# Mutating a nanobody against a Desulfurococcus FeoA family protein

Target, a FeoA family protein from Desulfurococcus: METTLDSAPPGSRVRISSILHHGGWVHRLYQLGVFPGVIVEVVHNEGRGPVVIRVNGSEVVLGKGLARRIVVEQLREETG

Starting nanobody (VHH), numbered sequentially along the chain: EVQLVESGGGLVQPGGSLRLSCAASGFSISGYSMAWFRQAPGKEREFVAESLEPGYDLYGASVVGRFTMSRDDSKNTVYLQMNSLRAEDTAVYYCAALRHGSMTNEFDYWGQGTLVTVSS

A model of the two together, with the target as the first chain:
């Protein structure tokens, strides 16, 4: 069920599980709303280029290298 | 003395390309997120691209697929490759630096800017 963000299907919703790195630069992602537990929508991902996600109503575009450091879990279809 | 000095701006036709450089002095960029912002007359400053460190990049939605950021920490320099330029990309482009671990979005250092004009 877990994959990295660079492999997440376009149009899907994923939960951030972890960011594969620690250090001061990760705070920039936190300021953008990208941190463990957050659900984001994958707006665009063709597999070879940047990944576009939507978080808190804003689009964040991540280069492929950064997207590979972000572990995500695809959400099951909700009933209800 | 800390300085960020942008260069490479100029006049270019729509569809053209430019490569901007930002040379840093007085500090090492290896401990910083480096970013490009732009501001057109009468508009708010807009985020363009950021390199958290080599290989880890972020982009503004308006430039996705057209602009590529890179950095060479051994030369203390960052770059912005701008392709498929449009009139809407006309702006003064600023280089900025934010120390890793900062809990603010107020960048520590700014350059004076380089003008890019895209006009047919």
């Amino acid at each position: 069920m877990e994959t990295t963000l660079d492999s997440a299907p376009p149009g899907s919703r994923v939960r951030i599980s972890s960011i594969l790195h620690h250090g001061g630069w990760v705070h920039r992602l936190y300021q953008l709303g990208v941190f463990p537990g957050v659900i984001v929508e994958v707006v665009h991902n063709e597999g070879r280029g940047p990944v576009v996600i939507r978080v808190n109503g804003s689009e964040v575009v991540l280069g492929k290298g950064l997207a590979r450091r972000i572990v995500v879990e695809q959400l099951r279809e909700e009933t209800g | 003395e800390v300085q960020l000095v942008e260069s490479g701006g100029g006049l270019v036709q729509p569809g053209g390309s430019l490569r901007l450089s930002c040379a840093a002095s007085g500090f090492s960029i290896s401990g910083y997120s480096m970013a490009w912002f732009r501001q057109a007359p009468g508009k708010e400053r807009e985020f363009v691209a950021e390199s958290l460190e080599p290989g880890y990049d972020l982009y503004g939605a308006s430039v996705v697929g057209r602009f590529t950021m890179s950095r060479d920490d051994s030369k203390n320099t960052v770059y912005l490759q701008m392709n498929s330029l449009r009139a809407e990309d006309t702006a003064v482009y600023y280089c900025a630096a934010l120390r890793h671990g900062s809990m603010t979005n107020e960048f520590d250092y700014w350059g004076q800017g380089t003008l890019v004009t895209v006009s047919s």

All structures and outcomes here were computed, with each predicted complex judged at its interface, and none was measured.

## 1. Y59D

With Y59D in CDR2, computed binding went down sharply. The binder's Tyr59 had rested against Val61, on a target strand, and formed a backbone-to-backbone hydrogen bond with it. Asp59 held no stable contact, and the nanobody adopted a different pose. A short, charged side chain is probably a poor cover for this hydrophobic valine.

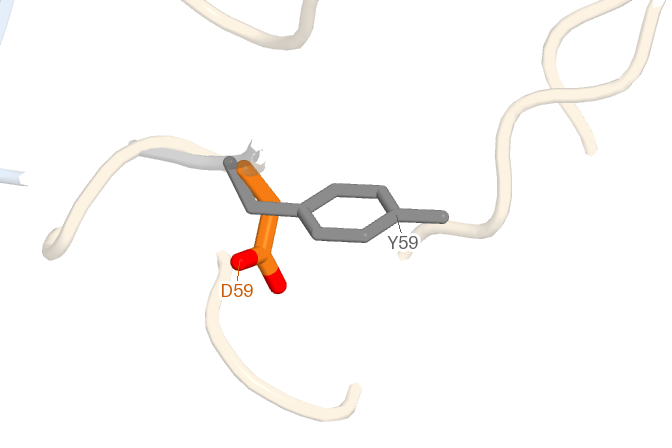
Y59D, with the old binder laid onto the new pose, the old side chain gray and the new one orange; target residues, blue in these close-ups, are too distant to be drawn here. Throughout, dashed lines are the polar contacts of just the one model drawn; the description keeps to bonds found in a majority of the models.

## 2. Y56F/L98E

Y56F/L98E ranked far worse than the parent, still the starting design. In CDR2, Tyr56 had lain against the target's Trp25, Gly65, Leu66 and Arg69, hydrogen-bonding to the arginine. Phe56 lost that bond and the Gly65 contact. In CDR3, Leu98 had only grazed the target's Arg28, whereas Glu98 formed a salt bridge with it. The new charge pair did not rescue the design, and neither mutation could be blamed alone.

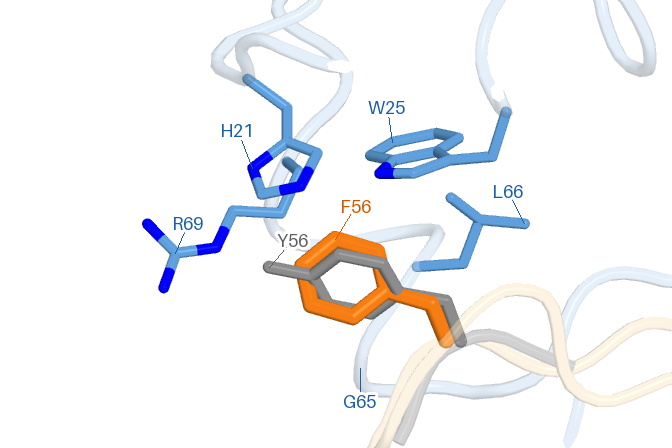
Y56F beside target residues His21, Trp25, Gly65, Leu66 and Arg69.

## 3. L52F/E53R

The modelled interface deteriorated badly with L52F/E53R, both in CDR2. Leu52 had nestled among the target's helical residues Trp25, Arg28 and Leu66, while Glu53 touched and hydrogen-bonded to Trp25. The variant could not be placed reliably. A phenyl ring may have crowded the leucine's site, or the charge reversal may have been unfavorable near Arg28.

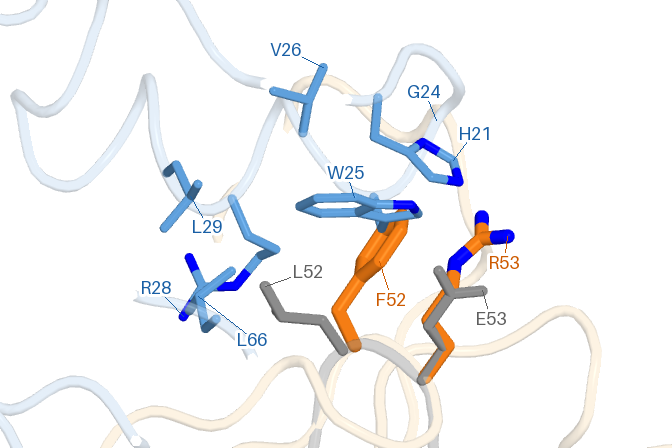
L52F/E53R laid onto the parent's pose, near target residues including Trp25, Arg28, Leu29 and Leu66.

## 4. L52V/D57L

Predicted binding was greatly reduced by L52V/D57L. Valine shortened the side chain that had reached the target's Trp25, Arg28 and Leu66. Leucine replaced CDR2's Asp57, whose backbone had hydrogen-bonded to that of Gly63 in a target loop. No trustworthy pose emerged, so the new contacts were unknown, as was each mutation's share of the loss.

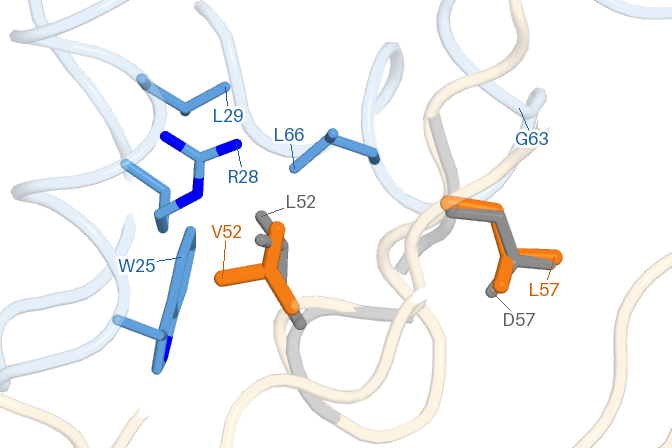
L52V/D57L laid onto the parent's pose, with target residues Trp25, Arg28, Leu29, Gly63 and Leu66.

## 5. E53Y/Y59F

The pair E53Y/Y59F ranked far below the parent and gave no dependable pose. It put a bulky ring where Glu53 had met the target's Trp25, and removed the hydroxyl from Tyr59 beside the target's Val61. Phenylalanine preserves the ring and backbone that could make those Val61 contacts, so position 53 seemed the likelier cause, though this was not tested separately.

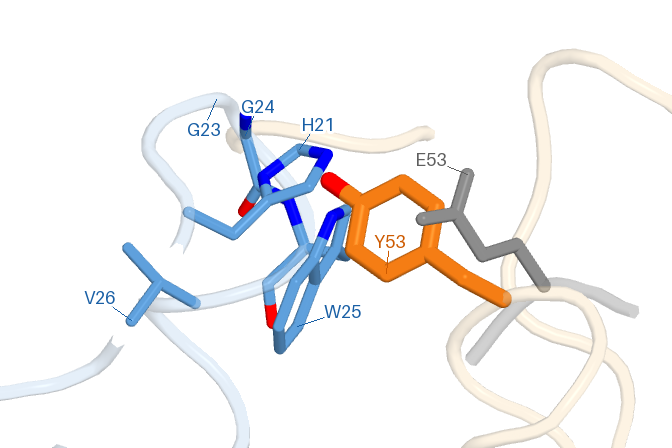
E53Y laid onto the parent's pose, near target residues including Gly24, Trp25 and Val26.

## 6. H100L

H100L, in CDR3, sent computed binding steeply down. His100 had sat against Gly24 and Trp25 in a target helix, and with leucine the complex could no longer be modelled with confidence. The flat, polar imidazole may fit this surface in a way that a branched aliphatic group cannot.

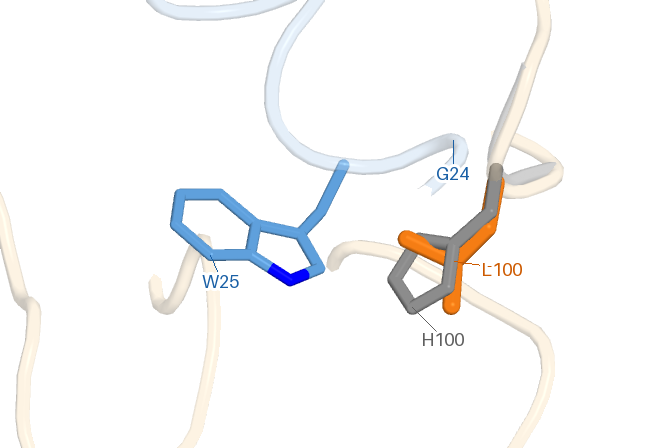
H100L laid onto the parent's pose, beside the target's Gly24 and Trp25.

## 7. P54E/H100F

With P54E/H100F, the design ranked much worse. Pro54 in CDR2 had made no lasting target contact, though its rigidity may have shaped the loop. Phe100 kept a ring at the position facing the target's Gly24 and Trp25, but a larger one without histidine's nitrogens. The pose was again uncertain, and either mutation could have been responsible.

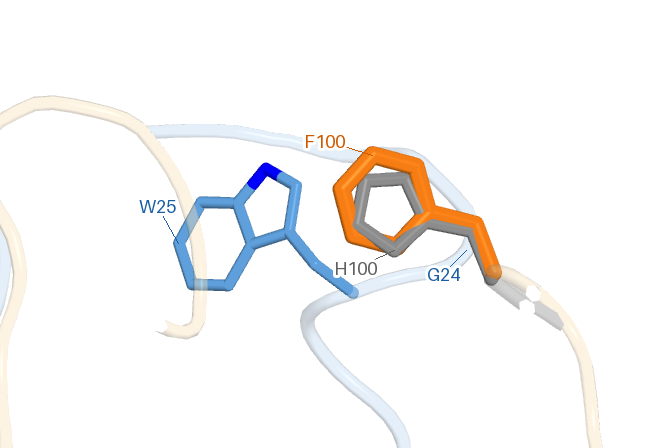
H100F laid onto the parent's pose, next to the target's Gly24 and Trp25.

## 8. Y56L

Y56L improved predicted binding, and this design became the parent. Leu56 retained tyrosine's contacts with the target's Trp25, Gly65, Leu66 and Arg69. It gave up the hydrogen bond to Arg69, and the binder's Leu58 lost touch with the target's Leu62. The contacts alone did not explain the gain, but a compact hydrophobic side chain may sit more comfortably between Trp25 and Leu66 than an aromatic ring.

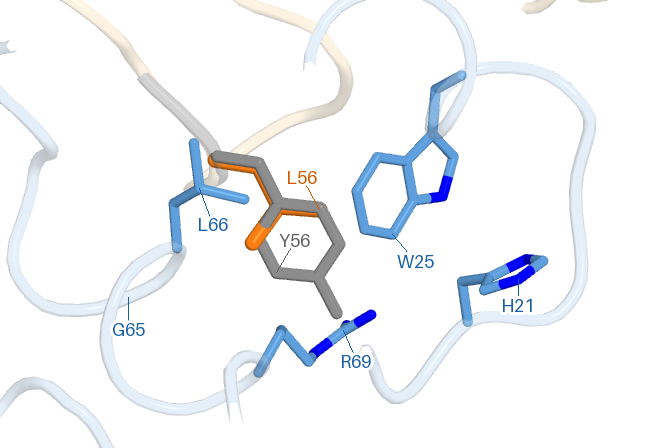
Y56L among target residues His21, Trp25, Gly65, Leu66 and Arg69.

## 9. L56H

Computed binding went down with L56H. His56 restored a hydrogen bond to the target's Arg69 and still touched Leu66, but it no longer reached Trp25 or Gly65. The binder's Leu58 regained its contact with the target's Leu62. Hydrophobic fit against Trp25 apparently mattered more here than a polar link to the arginine, and Leu56 stayed.

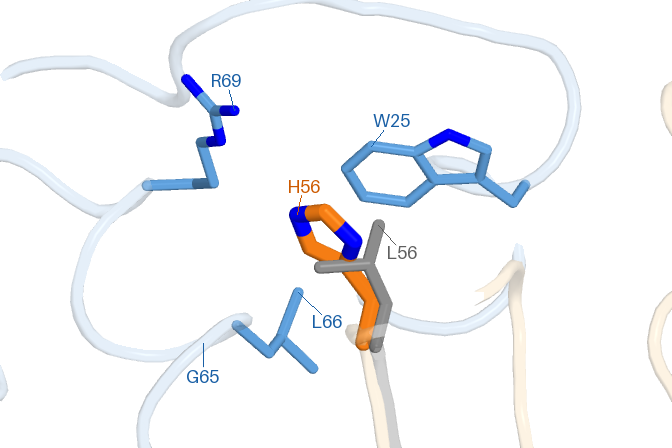
L56H with target residues Trp25, Gly65, Leu66 and Arg69.

## 10. G55R

G55R in CDR2 caused a large deterioration of the modelled interface. Arg55, like the glycine before it, only brushed the target's Gly65 and Leu66. Elsewhere, the binder's Glu50 lost its close packing against the target's Arg28. The effect was probably indirect: glycine allows backbone angles that other residues resist, and the loop may depend on them.

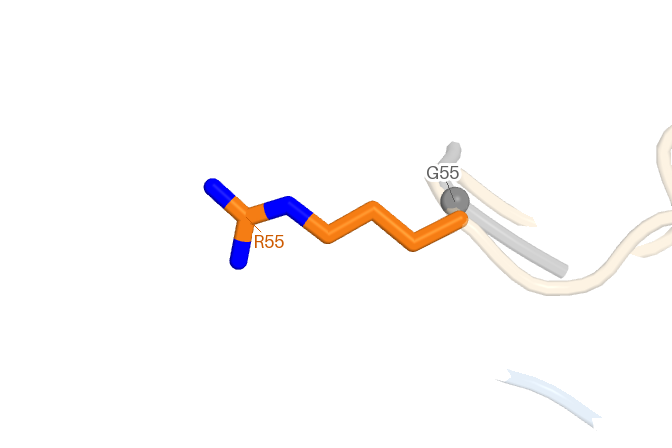
G55R, with no target residue near enough to be drawn.

## 11. S33G

The CDR1 mutation S33G ranked better and was carried forward alongside Y56L. Ser33 had made only marginal contact with the target's Arg28, and Gly33 made no steady contact at all. The binder's Leu56 also slipped away from the target's Gly65. These losses did not account for the improvement, although removing the serine side chain might have left more room around Arg28.

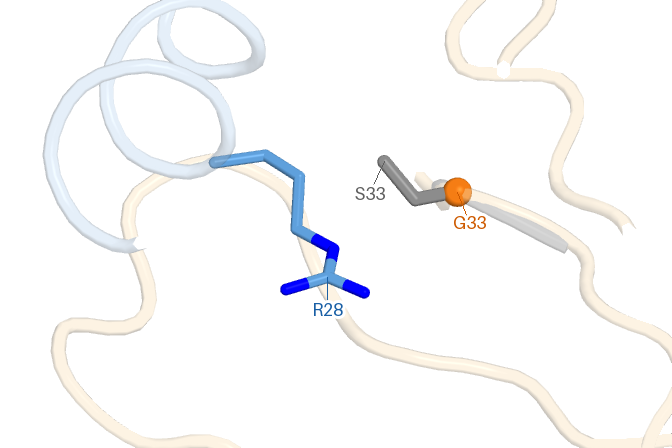
S33G near the target's Arg28.

## 12. G101A

Predicted binding was reduced by G101A in CDR3. The backbone of Gly101 had hydrogen-bonded to that of the target's Gly24, whereas Ala101 had no persistent contact. Even a methyl group may have prevented the close approach or loop shape that this bond required, and the parent kept its glycine.

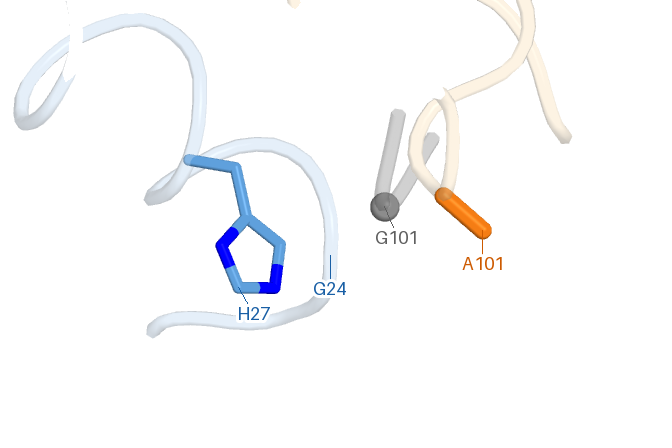
G101A beside the target's Gly24 and His27.

## 13. D57P

D57P ranked far worse, with no reliable placement of the nanobody. Asp57 had engaged the target's Gly63 through a backbone hydrogen bond. Proline lacks an amide hydrogen and restricts the main chain, so it could have disrupted that pairing or bent this stretch of CDR2.

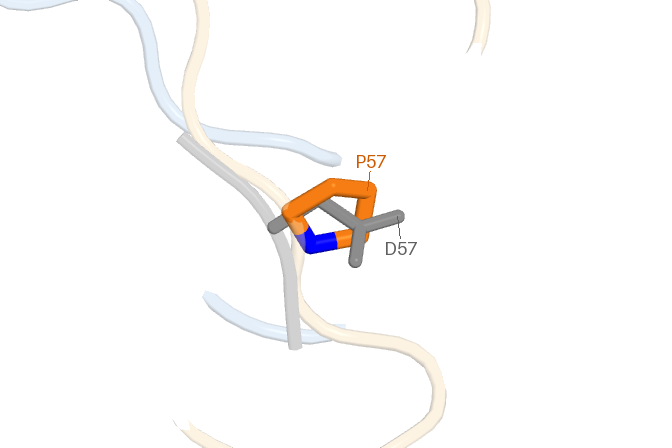
D57P laid onto the parent's pose, with no target residue close enough to be drawn.

## 14. E53D/M103R

Computed binding went up with E53D/M103R, and both mutations joined the parent. By this stage Glu53 touched the target's Trp25 without its earlier hydrogen bond, and the shorter Asp53 preserved that contact and the negative charge. In CDR3, Met103 had leaned on the target's His27, while Arg103 only skimmed His27 and Gln31. The binder's Leu52 gained a contact with the target's Leu29. Deeper seating of that leucine might explain the gain, but neither mutation could be credited individually.

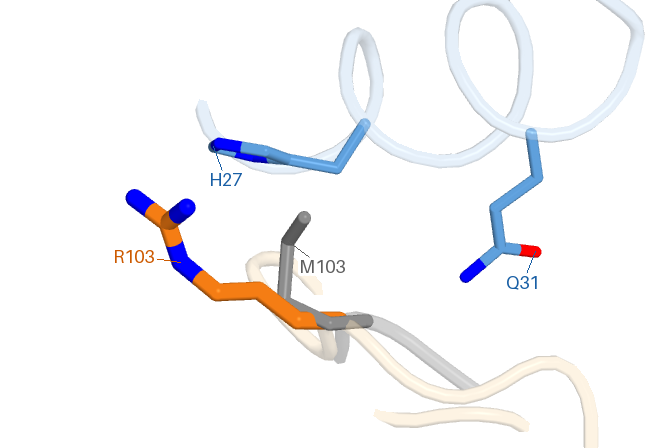
M103R near the target's His27 and Gln31.

## 15. L52V

On its own, L52V greatly reduced predicted binding. Leu52 had been surrounded by the target's Trp25, Arg28, Leu29 and Leu66, and valine left the pose unresolved. Shorter and branched closer to the backbone, it probably could not fill this hydrophobic site. The same mutation may therefore have been enough to spoil design 4.

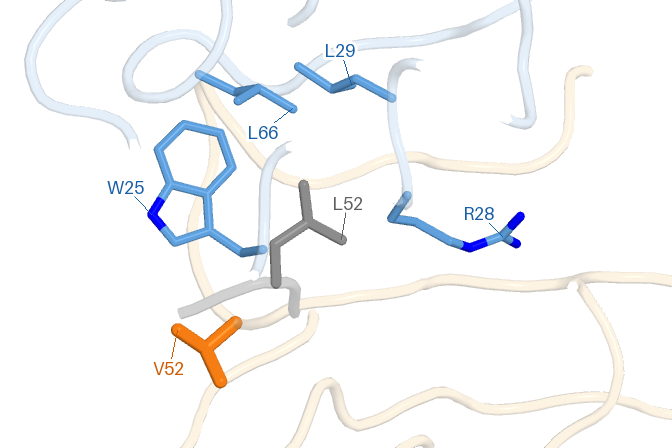
L52V laid onto the parent's pose, among target residues Trp25, Arg28, Leu29 and Leu66.

## 16. E50D

The modelled interface deteriorated severely with E50D in CDR2. Glu50 had lain alongside the target's Arg28 and formed a salt bridge with it. Aspartate offered the same charge, yet no convincing pose was found. The salt bridge likely needed the reach of glutamate's extra methylene.

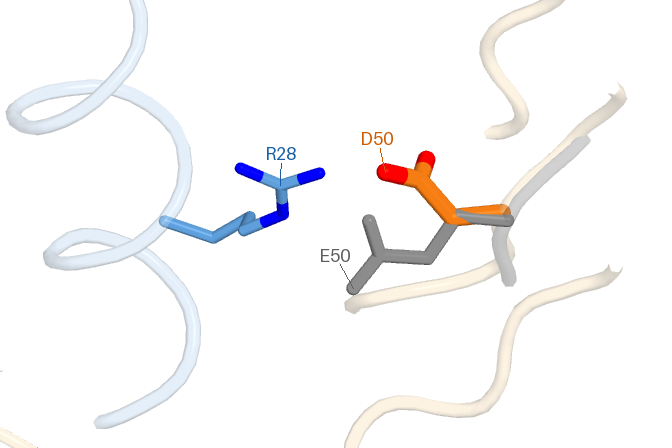
E50D laid onto the parent's pose, next to the target's Arg28.

## 17. L98F

L98F ranked much worse than the parent. Leu98 had lightly touched the target's Arg28 and Gln31, and Phe98 pressed more fully against Arg28. Nearby in CDR3, Ser102 lost a backbone hydrogen bond to Gln31, while Asn105 gained a hydrogen bond to the same target residue. The ring may have rearranged the loop at a cost. As in design 2, added contact with Arg28 from this position came with a poorer result.

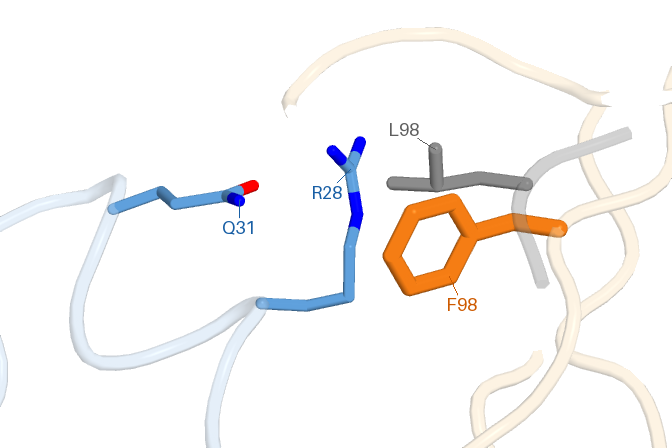
L98F with the target's Arg28 and Gln31.

## 18. Y59W

Predicted binding was essentially unchanged by Y59W, so the parent was retained. Trp59 kept both the side-chain contact and the backbone hydrogen bond with the target's Val61, and extended to Pro50 in a target loop. Meanwhile, the binder's Ser102 lost its backbone hydrogen bond to the target's Gln31. The position evidently had room for a larger ring, with no net benefit.

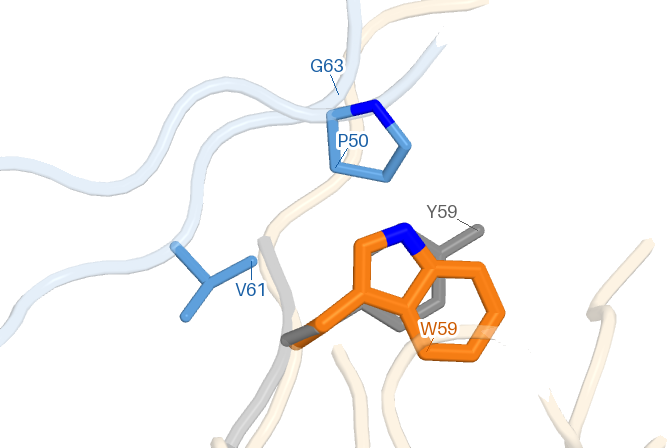
Y59W near target residues Pro50, Val61 and Gly63.

## What the predictions favor for this target

The best design overall was design 14, carrying S33G/E53D/Y56L/M103R. It ranked far better than the start, and its interface was predicted with confidence.

Its sequence: EVQLVESGGGLVQPGGSLRLSCAASGFSISGYGMAWFRQAPGKEREFVAESLDPGLDLYGASVVGRFTMSRDDSKNTVYLQMNSLRAEDTAVYYCAALRHGSRTNEFDYWGQGTLVTVSS

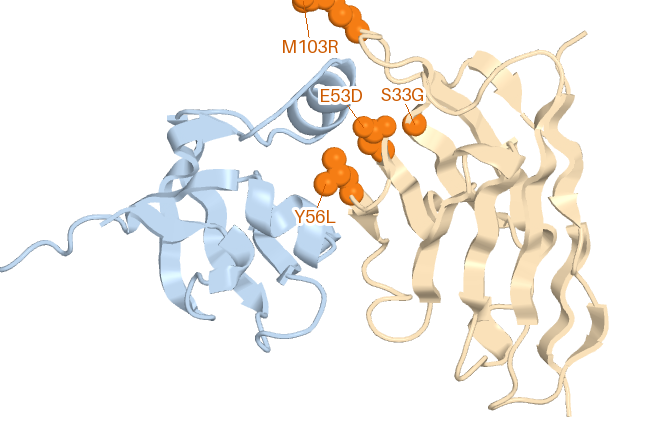
The whole final complex, with the target pale blue, the binder pale orange and the side chains that differ from the start as orange spheres.

The predictions favor aliphatic CDR2 side chains against the target's helices. The binder's Leu52 met Trp25, Arg28, Leu29 and Leu66, and its Leu56 met Trp25, Leu66 and Arg69, outranking both tyrosine and histidine despite their hydrogen bonds. Leu58, never mutated, covered the target's Leu32, Leu62 and Leu66. Beside this patch, the target's Arg28 called for a full-length glutamate at binder position 50, while either acidic residue served at 53, next to Trp25.

Along the target's strand and loops, the models favor tyrosine or tryptophan at binder position 59 over Val61, with backbone bonds from 59 to Val61 and from 57 to Gly63. The framework's Val64 also touched the target's Pro50 and Val61. In CDR3, the preferred residues were His100 against the target's Gly24 and Trp25, and Gly101 for the backbone bond to Gly24. Ser102 and Thr104 added backbone hydrogen bonds to the target's Gln31. In CDR1, glycine was favored over serine at 33.

The predictions argue against shortening the binder's Glu50 or Leu52, adding side chains at Gly55 or Gly101, and placing proline at 57, aspartate at 59, phenylalanine at 98 or leucine at 100. An extra hydrogen bond or salt bridge was no guarantee of better computed binding, and side-chain fit and loop shape appeared to matter more.